# A nanobody against a PEP-utilising enzyme mobile domain

The binder covers a patch of short β-strands and flanking loops that includes residues from both ends of the target chain. The target is a PEP-utilising enzyme mobile domain-containing protein from the Patescibacteria group, possibly a single domain of it. Nothing here is measured in a lab: the structures and the effect of each change are computed predictions.

Target sequence: MGNKVLLKGTGASPGIVRGIVRLVKFQEEVEMLSQGEILVTSFINPDFVSSIKRNPKISGIITDKGGATCHAAIIAREFKISYIAGAAGATKRLKNNLEVIIDGGKGIIYEAPQ

Starting nanobody: EVQLVESGGGLVQAGGFLRLSCELRGSTFDFYINAWFRQAPGKEREFVAGMFSSGDYAEFVKGRFTISRDNAKSTVYLQMSSLKPEDTAIYFCARTEFYGRITEPSAMDYWGRGTQVTVSS

The two are predicted to dock like this:
Amino acid sequence: MGNKVLLKGTGASPGIVRGIVRLVKFQEEVEMLSQGEILVTSFINPDFVSSIKRNPKISGIITDKGGATCHAAIIAREFKISYIAGAAGATKRLKNNLEVIIDGGKGIIYEAPQ
Amino acid sequence: EVQLVESGGGLVQAGGFLRLSCELRGSTFDFYINAWFRQAPGKEREFVAGMFSSGDYAEFVKGRFTISRDNAKSTVYLQMSSLKPEDTAIYFCARTEFYGRITEPSAMDYWGRGTQVTVSS
Repeated sequence: MGNKVLLKGTGASPGIVRGIVRLVKFQEEVEMLSQGEILVTSFINPDFVSSIKRNPKISGIITDKGGATCHAAIIAREFKISYIAGAAGATKRLKNNLEVIIDGGKGIIYEAPQ
Repeated sequence: EVQLVESGGGLVQAGGFLRLSCELRGSTFDFYINAWFRQAPGKEREFVAGMFSSGDYAEFVKGRFTISRDNAKSTVYLQMSSLKPEDTAIYFCARTEFYGRITEPSAMDYWGRGTQVTVSS
């Protein structure tokens, strides 16, 4: 029996990652995230990209908007950060501190095993 | 102490079938992820299959292997079919509670001793 699928989006950077959801509104919060945390936000702007570059050890990214060819996706691939873009409703449906498994290649977000 | 005990390896002809078992022993916290890795002579350990969803597989097995779990027996299985000589390796059961990339050998917290699978031509 497999894990429950919570959401789907576009696979923007490959990697199967177990992590904890962190809902983020402001780019300075990105620099406080650690390994094992997954950045969840509506959209990645240039300030977020800069913050990701300064803290590349985060394990994953999920955004409501965006696609596989965006600048954030290129940076995520360079740093081996799993990234799912265009997962509509992610910021509303994924609660802060939720444990998930994400597949950044297939664009699938699963509930983590209990 | 957590222990992983593999069994079911052996010698089999190409095109054949094997079922590997991994029994989990010891009391542990239930956040774990189970996976199979393999290591051929002179090569690094590589991911084969994991219980991340209904089953996640390395590309080189192309639907020939199936991972499954029997919770009542605390056992994870790897059903291998259409075996090829290239599948010859020591197969390791592994387990992790790691947050991060979970298909890397370095992410595994516990390893079994491995079971030899040899596929003859």

Numbering runs sequentially along each chain and follows no antibody scheme. Each step makes one or two substitutions in the template, meaning the best nanobody so far.

## Step 1: Y99F and G100L

In CDR3, Y99 packs against target R18, G19, I20 and E99 and hydrogen-bonds to that glutamate, while G100 pairs its backbone with target R18. The substitutions are predicted to destabilize the complex severely, and no reliable pose emerges. The missing hydroxyl, the added bulk at 100 or both may be responsible.

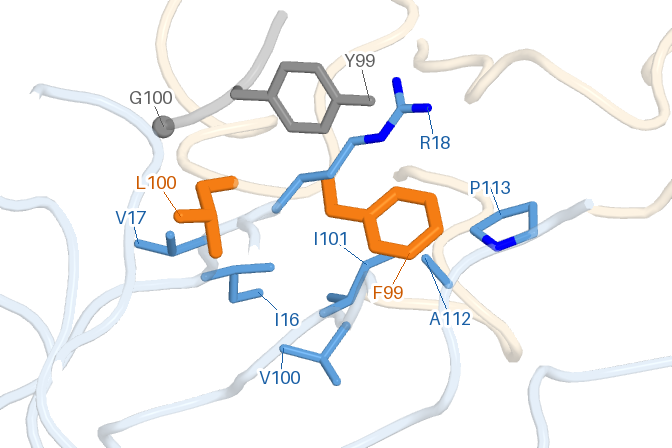
Y99F and G100L overlaid on the template's pose near target I16, V17 and R18, with old side chains gray, new ones orange and target residues blue. In every panel, a dashed line is a polar contact in that particular model; the text follows the consensus of the predictions, so the two can differ.

## Step 2: F98W

CDR3 residue F98 only grazes target R18 and Q35. Tryptophan here is predicted to impair binding greatly, leaving the pose uncertain. Such light contacts do not explain this; the larger ring may disturb the loop's own shape.

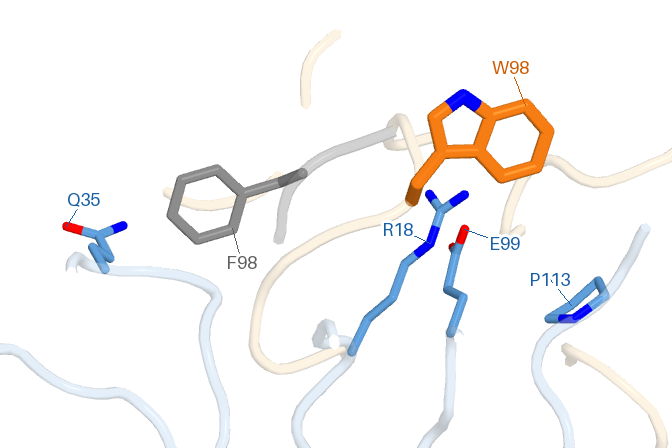
F98W overlaid on the template's pose near target R18 and Q35.

## Step 3: F31R

F31, in CDR1, rests on target Q114. Arginine is predicted to improve binding greatly, and this variant becomes the template.

R31 makes a backbone hydrogen bond to target R18, despite their like charges. Elsewhere, binder E97 loses its bond to R18, and binder S53 gains a backbone pairing with target G2. A long, polar side chain probably suits this charged area, which includes target E99, better than an aromatic ring.

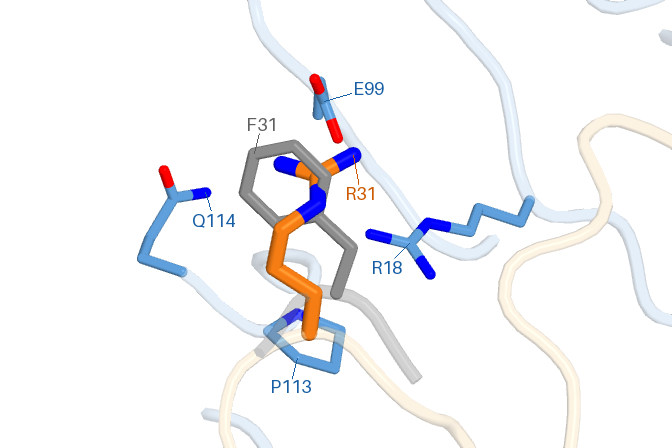
F31R with target R18, E99, P113 and Q114.

## Step 4: F98M and G100A

Binder F98 lies lightly against target R18 and Q35, and G100 bonds to the R18 backbone. Strong destabilization of the complex is predicted, with no dependable pose. Even a methyl group may crowd position 100, but the loss of the ring at 98 could equally be the cause.

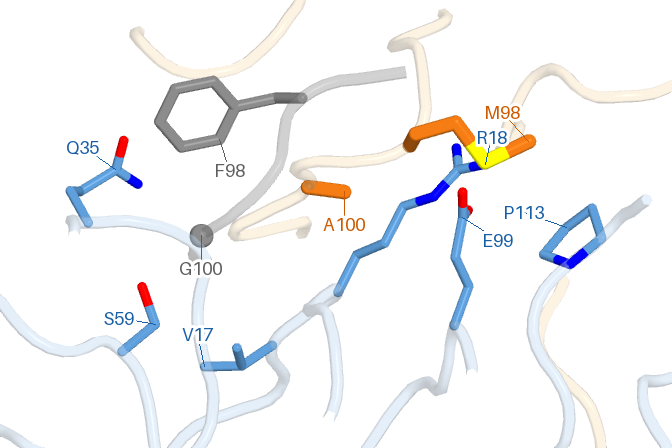
F98M and G100A overlaid on the template's pose near target V17, R18 and Q35.

## Step 5: D30N and I33V

In CDR1, D30 brushes target P113 and Q114, and I33 packs on target I101 and P113. Together the substitutions are predicted to stabilize the complex, and both enter the template.

N30 keeps the same faint contacts, while V33 packs on P113 alone. Binder S53 loses its bond to target G2, and binder D56 its salt bridge with target K106. These losses do not explain a gain, and neither substitution can be credited separately.

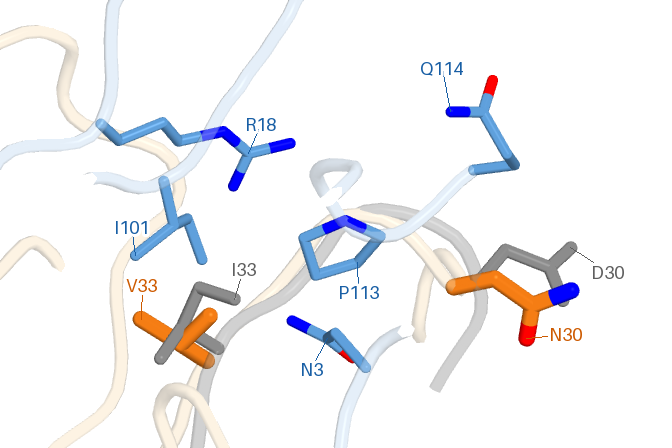
D30N and I33V with target I101, P113 and Q114.

## Step 6: F52M

F52, in CDR2, packs on target I16 and makes a backbone hydrogen bond to target N3. Methionine is predicted to impair binding.

M52 packs on target I101 instead, binder V33 leaves target P113, and binder D56 leaves target I16. The rigid ring may hold the binder in register in a way a flexible chain cannot.

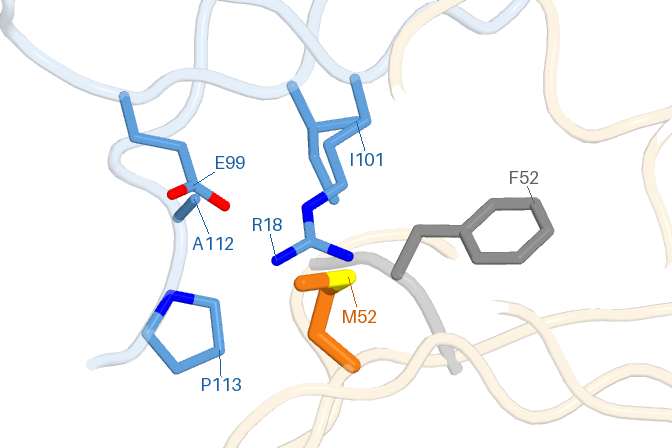
F52M near target I101 and P113, with the template overlaid on the variant's pose.

## Step 7: R31F

In the current template, R31 has its backbone bond to target R18 and also a salt bridge with target E99. Restoring phenylalanine is predicted to destabilize the complex sharply, and the pose becomes unreliable. This mirrors step 3 and suggests that the D30N and I33V pair cannot replace the arginine's contribution.

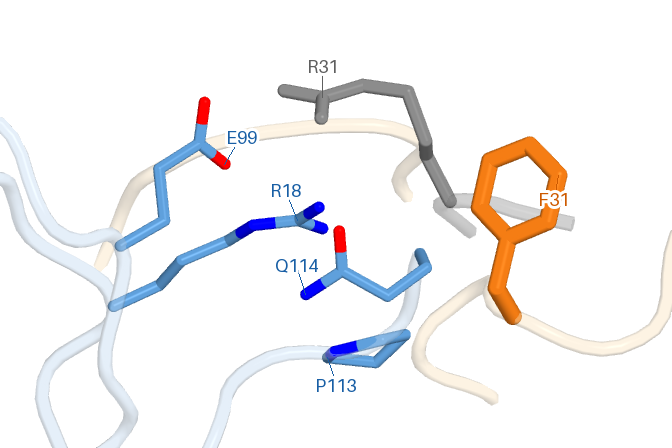
R31F overlaid on the template's pose near target R18, E99 and Q114.

## Step 8: I102W

CDR3 residue I102 pairs its backbone with target I16 and packs on target I16 and R18. A large impairment of binding is predicted, without a trustworthy pose. The indole is probably too bulky to let the backbones stay paired.

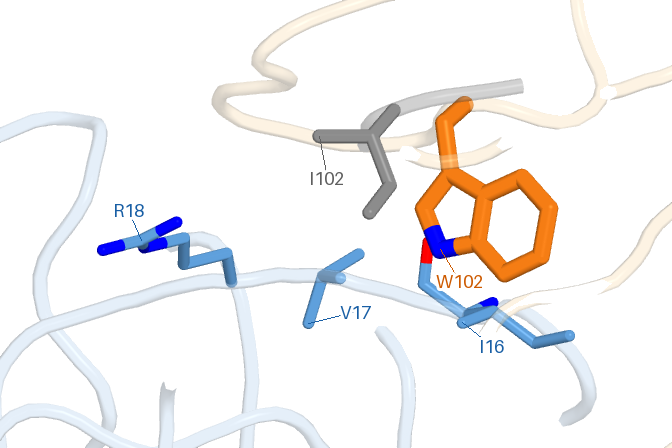
I102W with target I16, V17 and R18.

## Step 9: F52I and G100F

Binder F52 contacts target N3 and I16, and G100 lies backbone to backbone with target R18. This pair is predicted to destabilize the complex greatly, and the binder finds no convincing placement. Removing the ring at 52 is unfavorable in step 6, and a ring at 100 may obstruct the pairing, so both could contribute.

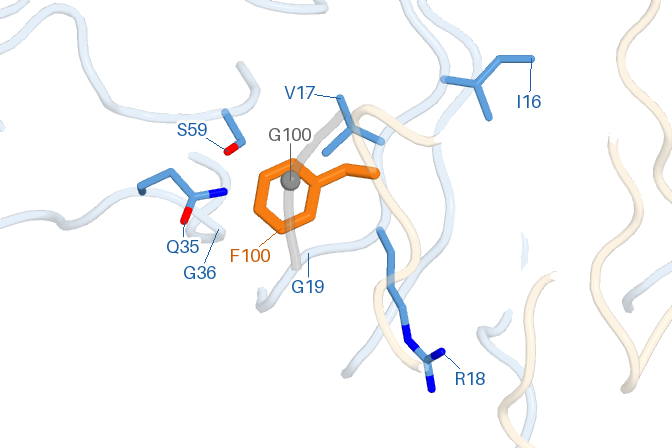
G100F overlaid on the template's pose near target V17, R18 and G19.

## Step 10: Y99M and G100W

Binder Y99 now packs on target R18, G19, I20, G36 and E99, with hydrogen bonds to Q35 and E99. G100 pairs with target R18. Binding is predicted to be badly impaired, and the pose is unresolved. Lost tyrosine contacts and crowding at 100 are both plausible causes.

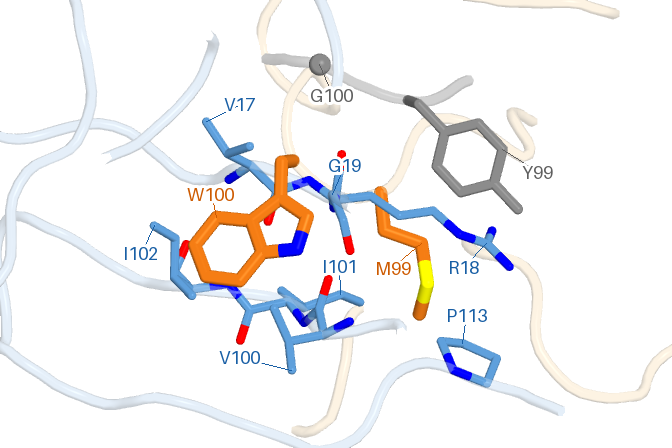
Y99M and G100W overlaid on the template's pose near target V17, R18 and G19.

## Step 11: R101E and I102D

CDR3 residue R101 hydrogen-bonds to the backbone of target P14 and K80 and packs on K80, while I102 sits against target I16 and R18. The two acids are predicted to destabilize the complex heavily, yielding no credible pose. Glutamate cannot donate hydrogen bonds to carbonyls as arginine does, and aspartate offers little hydrophobic surface; either could matter.

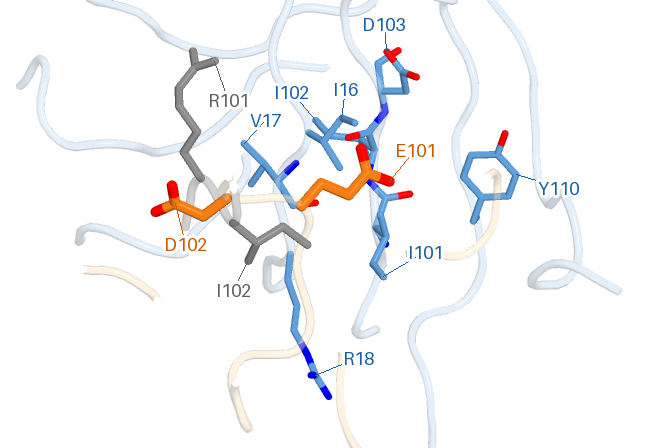
R101E and I102D overlaid on the template's pose near target I16, V17 and R18.

## Step 12: I102L

Binder I102 packs on target I16 and R18 and shares a backbone bond with I16. Leucine is predicted to improve binding and is carried into the template.

L102 keeps the backbone bond but packs only on R18. The contacts alone do not account for the gain, though leucine's different branching may fit the aliphatic stem of that arginine more comfortably.

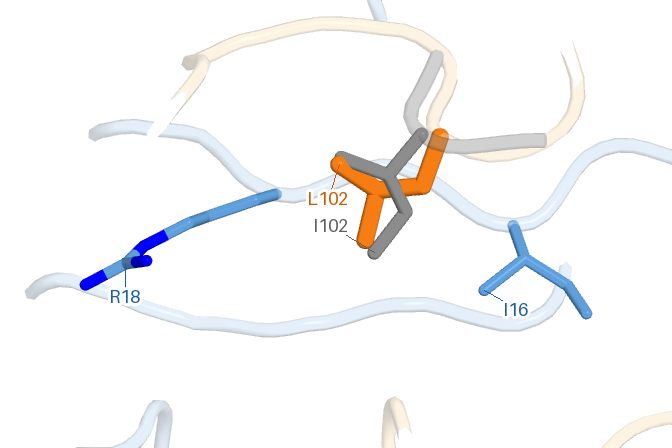
I102L with target I16 and R18.

## Step 13: R31F

This substitution returns, now alongside L102, with binder R31 still engaging target R18 and E99. The prediction is again a major destabilization of the complex with no reliable pose. The leucine apparently cannot compensate for losing the arginine.

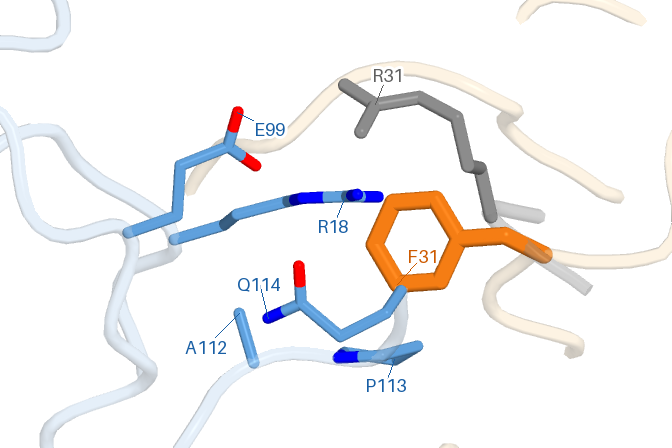
R31F overlaid on the template's pose near target R18, E99 and P113.

## Step 14: R31V and Y99M

Binder R31 and Y99 both contact target R18 and E99, and Y99 also reaches target G19, I20, Q35 and G36. The combination is predicted to impair binding severely.

V31 retains the backbone bond to R18 but cannot form the salt bridge. M99 keeps its packing on R18 and E99 and its backbone bond to Q35, but loses G19, I20, G36 and the hydrogen bond to E99. Binder R101 gains packing on target V17. Losing both polar links to E99, along with the ring's coverage, probably outweighs that gain, though each substitution's share is unknown.

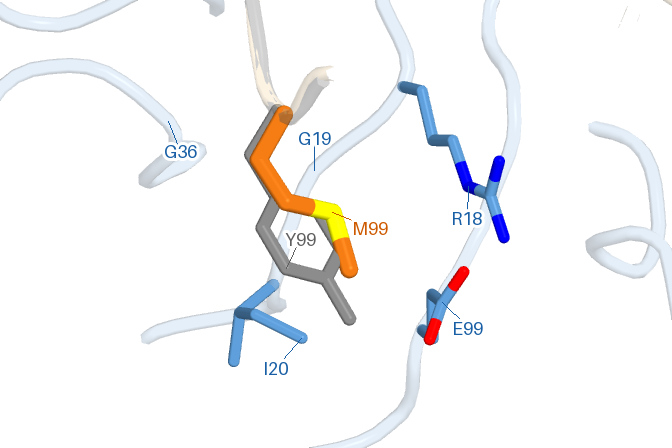
Y99M with target R18, G19, I20, G36 and E99.

## Step 15: R31K

Binder R31 bonds through its backbone to target R18 and forms a salt bridge with target E99. Lysine is predicted to leave binding essentially unchanged, so the template keeps arginine.

K31 preserves the backbone bond but shows no salt bridge. That particular bridge therefore seems dispensable, and a long, positively charged side chain may be enough.

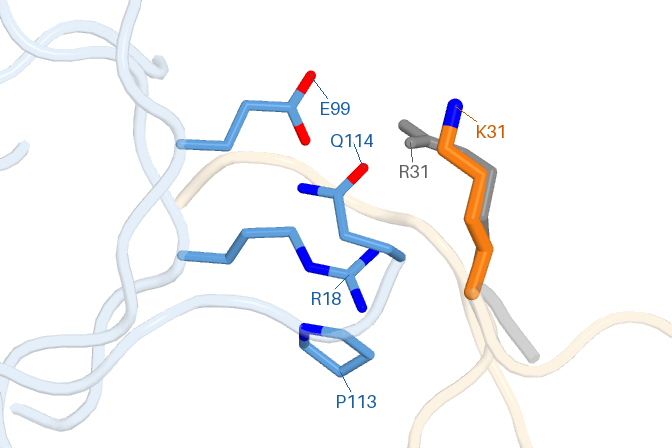
R31K with target R18 and E99.

## Step 16: L102R

Binder L102 packs on target R18 and pairs with the backbone of target I16. Arginine is predicted to destabilize the complex markedly, and its placement is uncertain. It would put a large cation directly against R18, where a mid-sized aliphatic group appears to fit best.

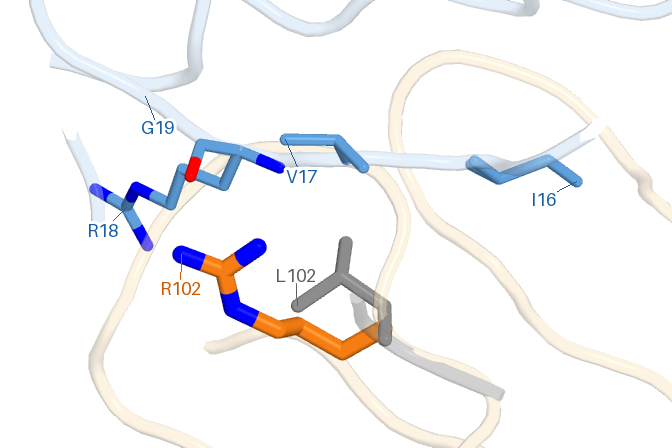
L102R overlaid on the template's pose near target I16 and R18.

## Step 17: F98D and Y99K

Binder F98 skims target R18 and Q35, while Y99 spreads over target R18 to I20, Q35, G36 and E99. Replacing both is predicted to impair binding drastically, with no dependable pose. Charged side chains probably cannot reproduce the rings' packing, within the loop or against the target.

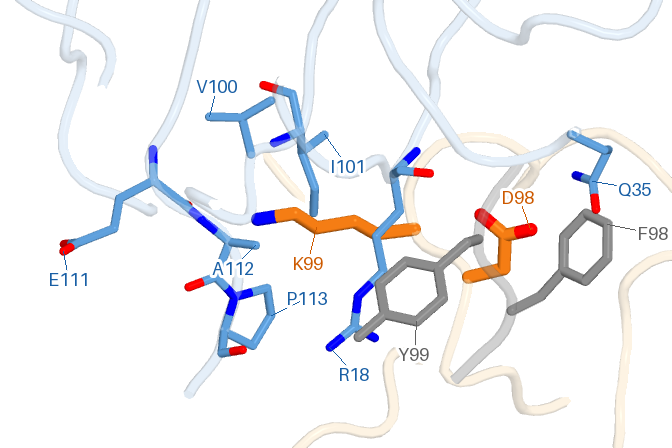
F98D and Y99K overlaid on the template's pose near target R18 and Q35.

## Step 18: R101S

Binder R101 reaches the backbone of target P14 and K80 and lies along K80. Serine is predicted to destabilize the complex.

S101 makes only glancing contact with target I16 and V17. It is probably too short to span the gap to the two loops that arginine engages.

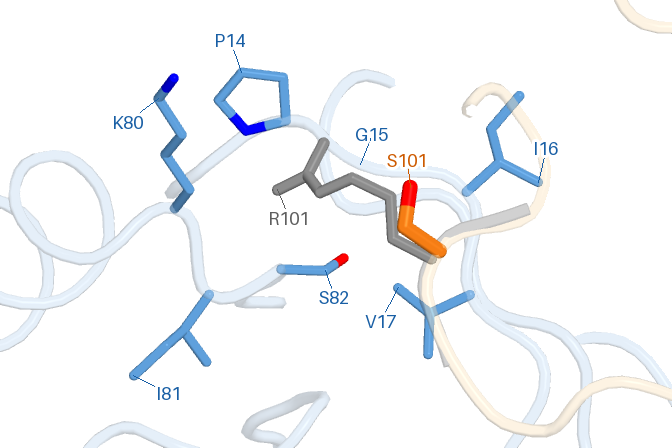
R101S with target P14, I16, V17 and K80.

## Step 19: S53W

In CDR2, S53 pairs its backbone with target N3 and packs on target Y110. Tryptophan is predicted to impair binding greatly.

W53 packs on target G2, K4 and Y110 and hydrogen-bonds to the backbone of target E111, but neither it nor binder F52 bonds to N3 any longer. The big ring seems to win its contacts by prying CDR2 away from that residue.

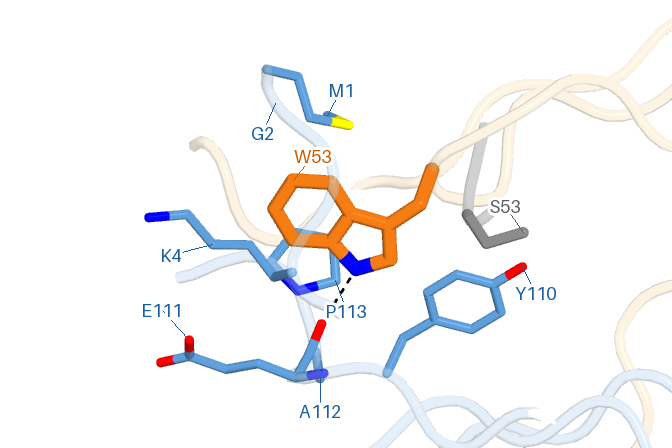
S53W with target G2, K4, Y110 and E111.

## The resulting design

The best design is the template from step 12, carrying D30N, F31R, I33V and I102L. Its interface is modelled with confidence, and it is predicted to bind far better than the starting nanobody.

Final sequence: EVQLVESGGGLVQAGGFLRLSCELRGSTFNRYVNAWFRQAPGKEREFVAGMFSSGDYAEFVKGRFTISRDNAKSTVYLQMSSLKPEDTAIYFCARTEFYGRLTEPSAMDYWGRGTQVTVSS

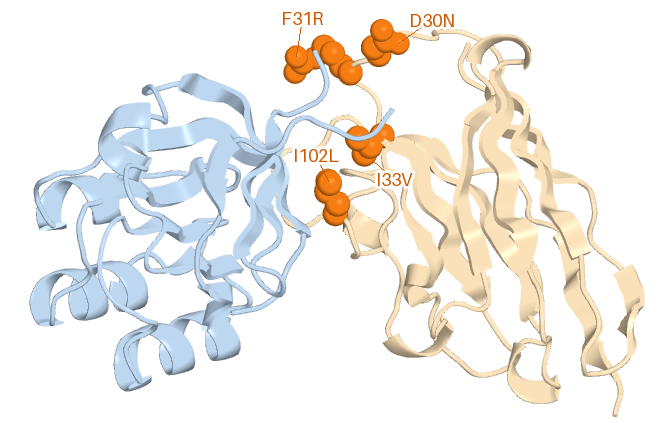
The whole final complex, with the target pale blue, the binder pale orange and side chains that differ from the start as orange spheres.

## What this target wants from a binder

The predictions favor a CDR3 that pairs with the target's I16 to R18 strand through the backbones of binder positions 100 and 102. Leucine does best at 102, ahead of isoleucine, while tryptophan and arginine fare badly. Binder R101 supplies the reach to target P14 and K80 that serine lacks. Y99 and G100 are best kept, although they are only ever changed in pairs of substitutions, so their individual importance is inferred. F98 is also worth keeping despite its slight contact.

In CDR1, the predictions favor arginine or lysine over phenylalanine at 31, near target R18 and E99, and they favor N30 and V33 as a pair. In CDR2, they favor the ring of F52 on target I16 and the small S53 beside target N3. The changes to avoid are added bulk at binder positions 53, 98, 102 and probably 100, loss of the aromatic rings at 52 and probably 99, and charge at 102.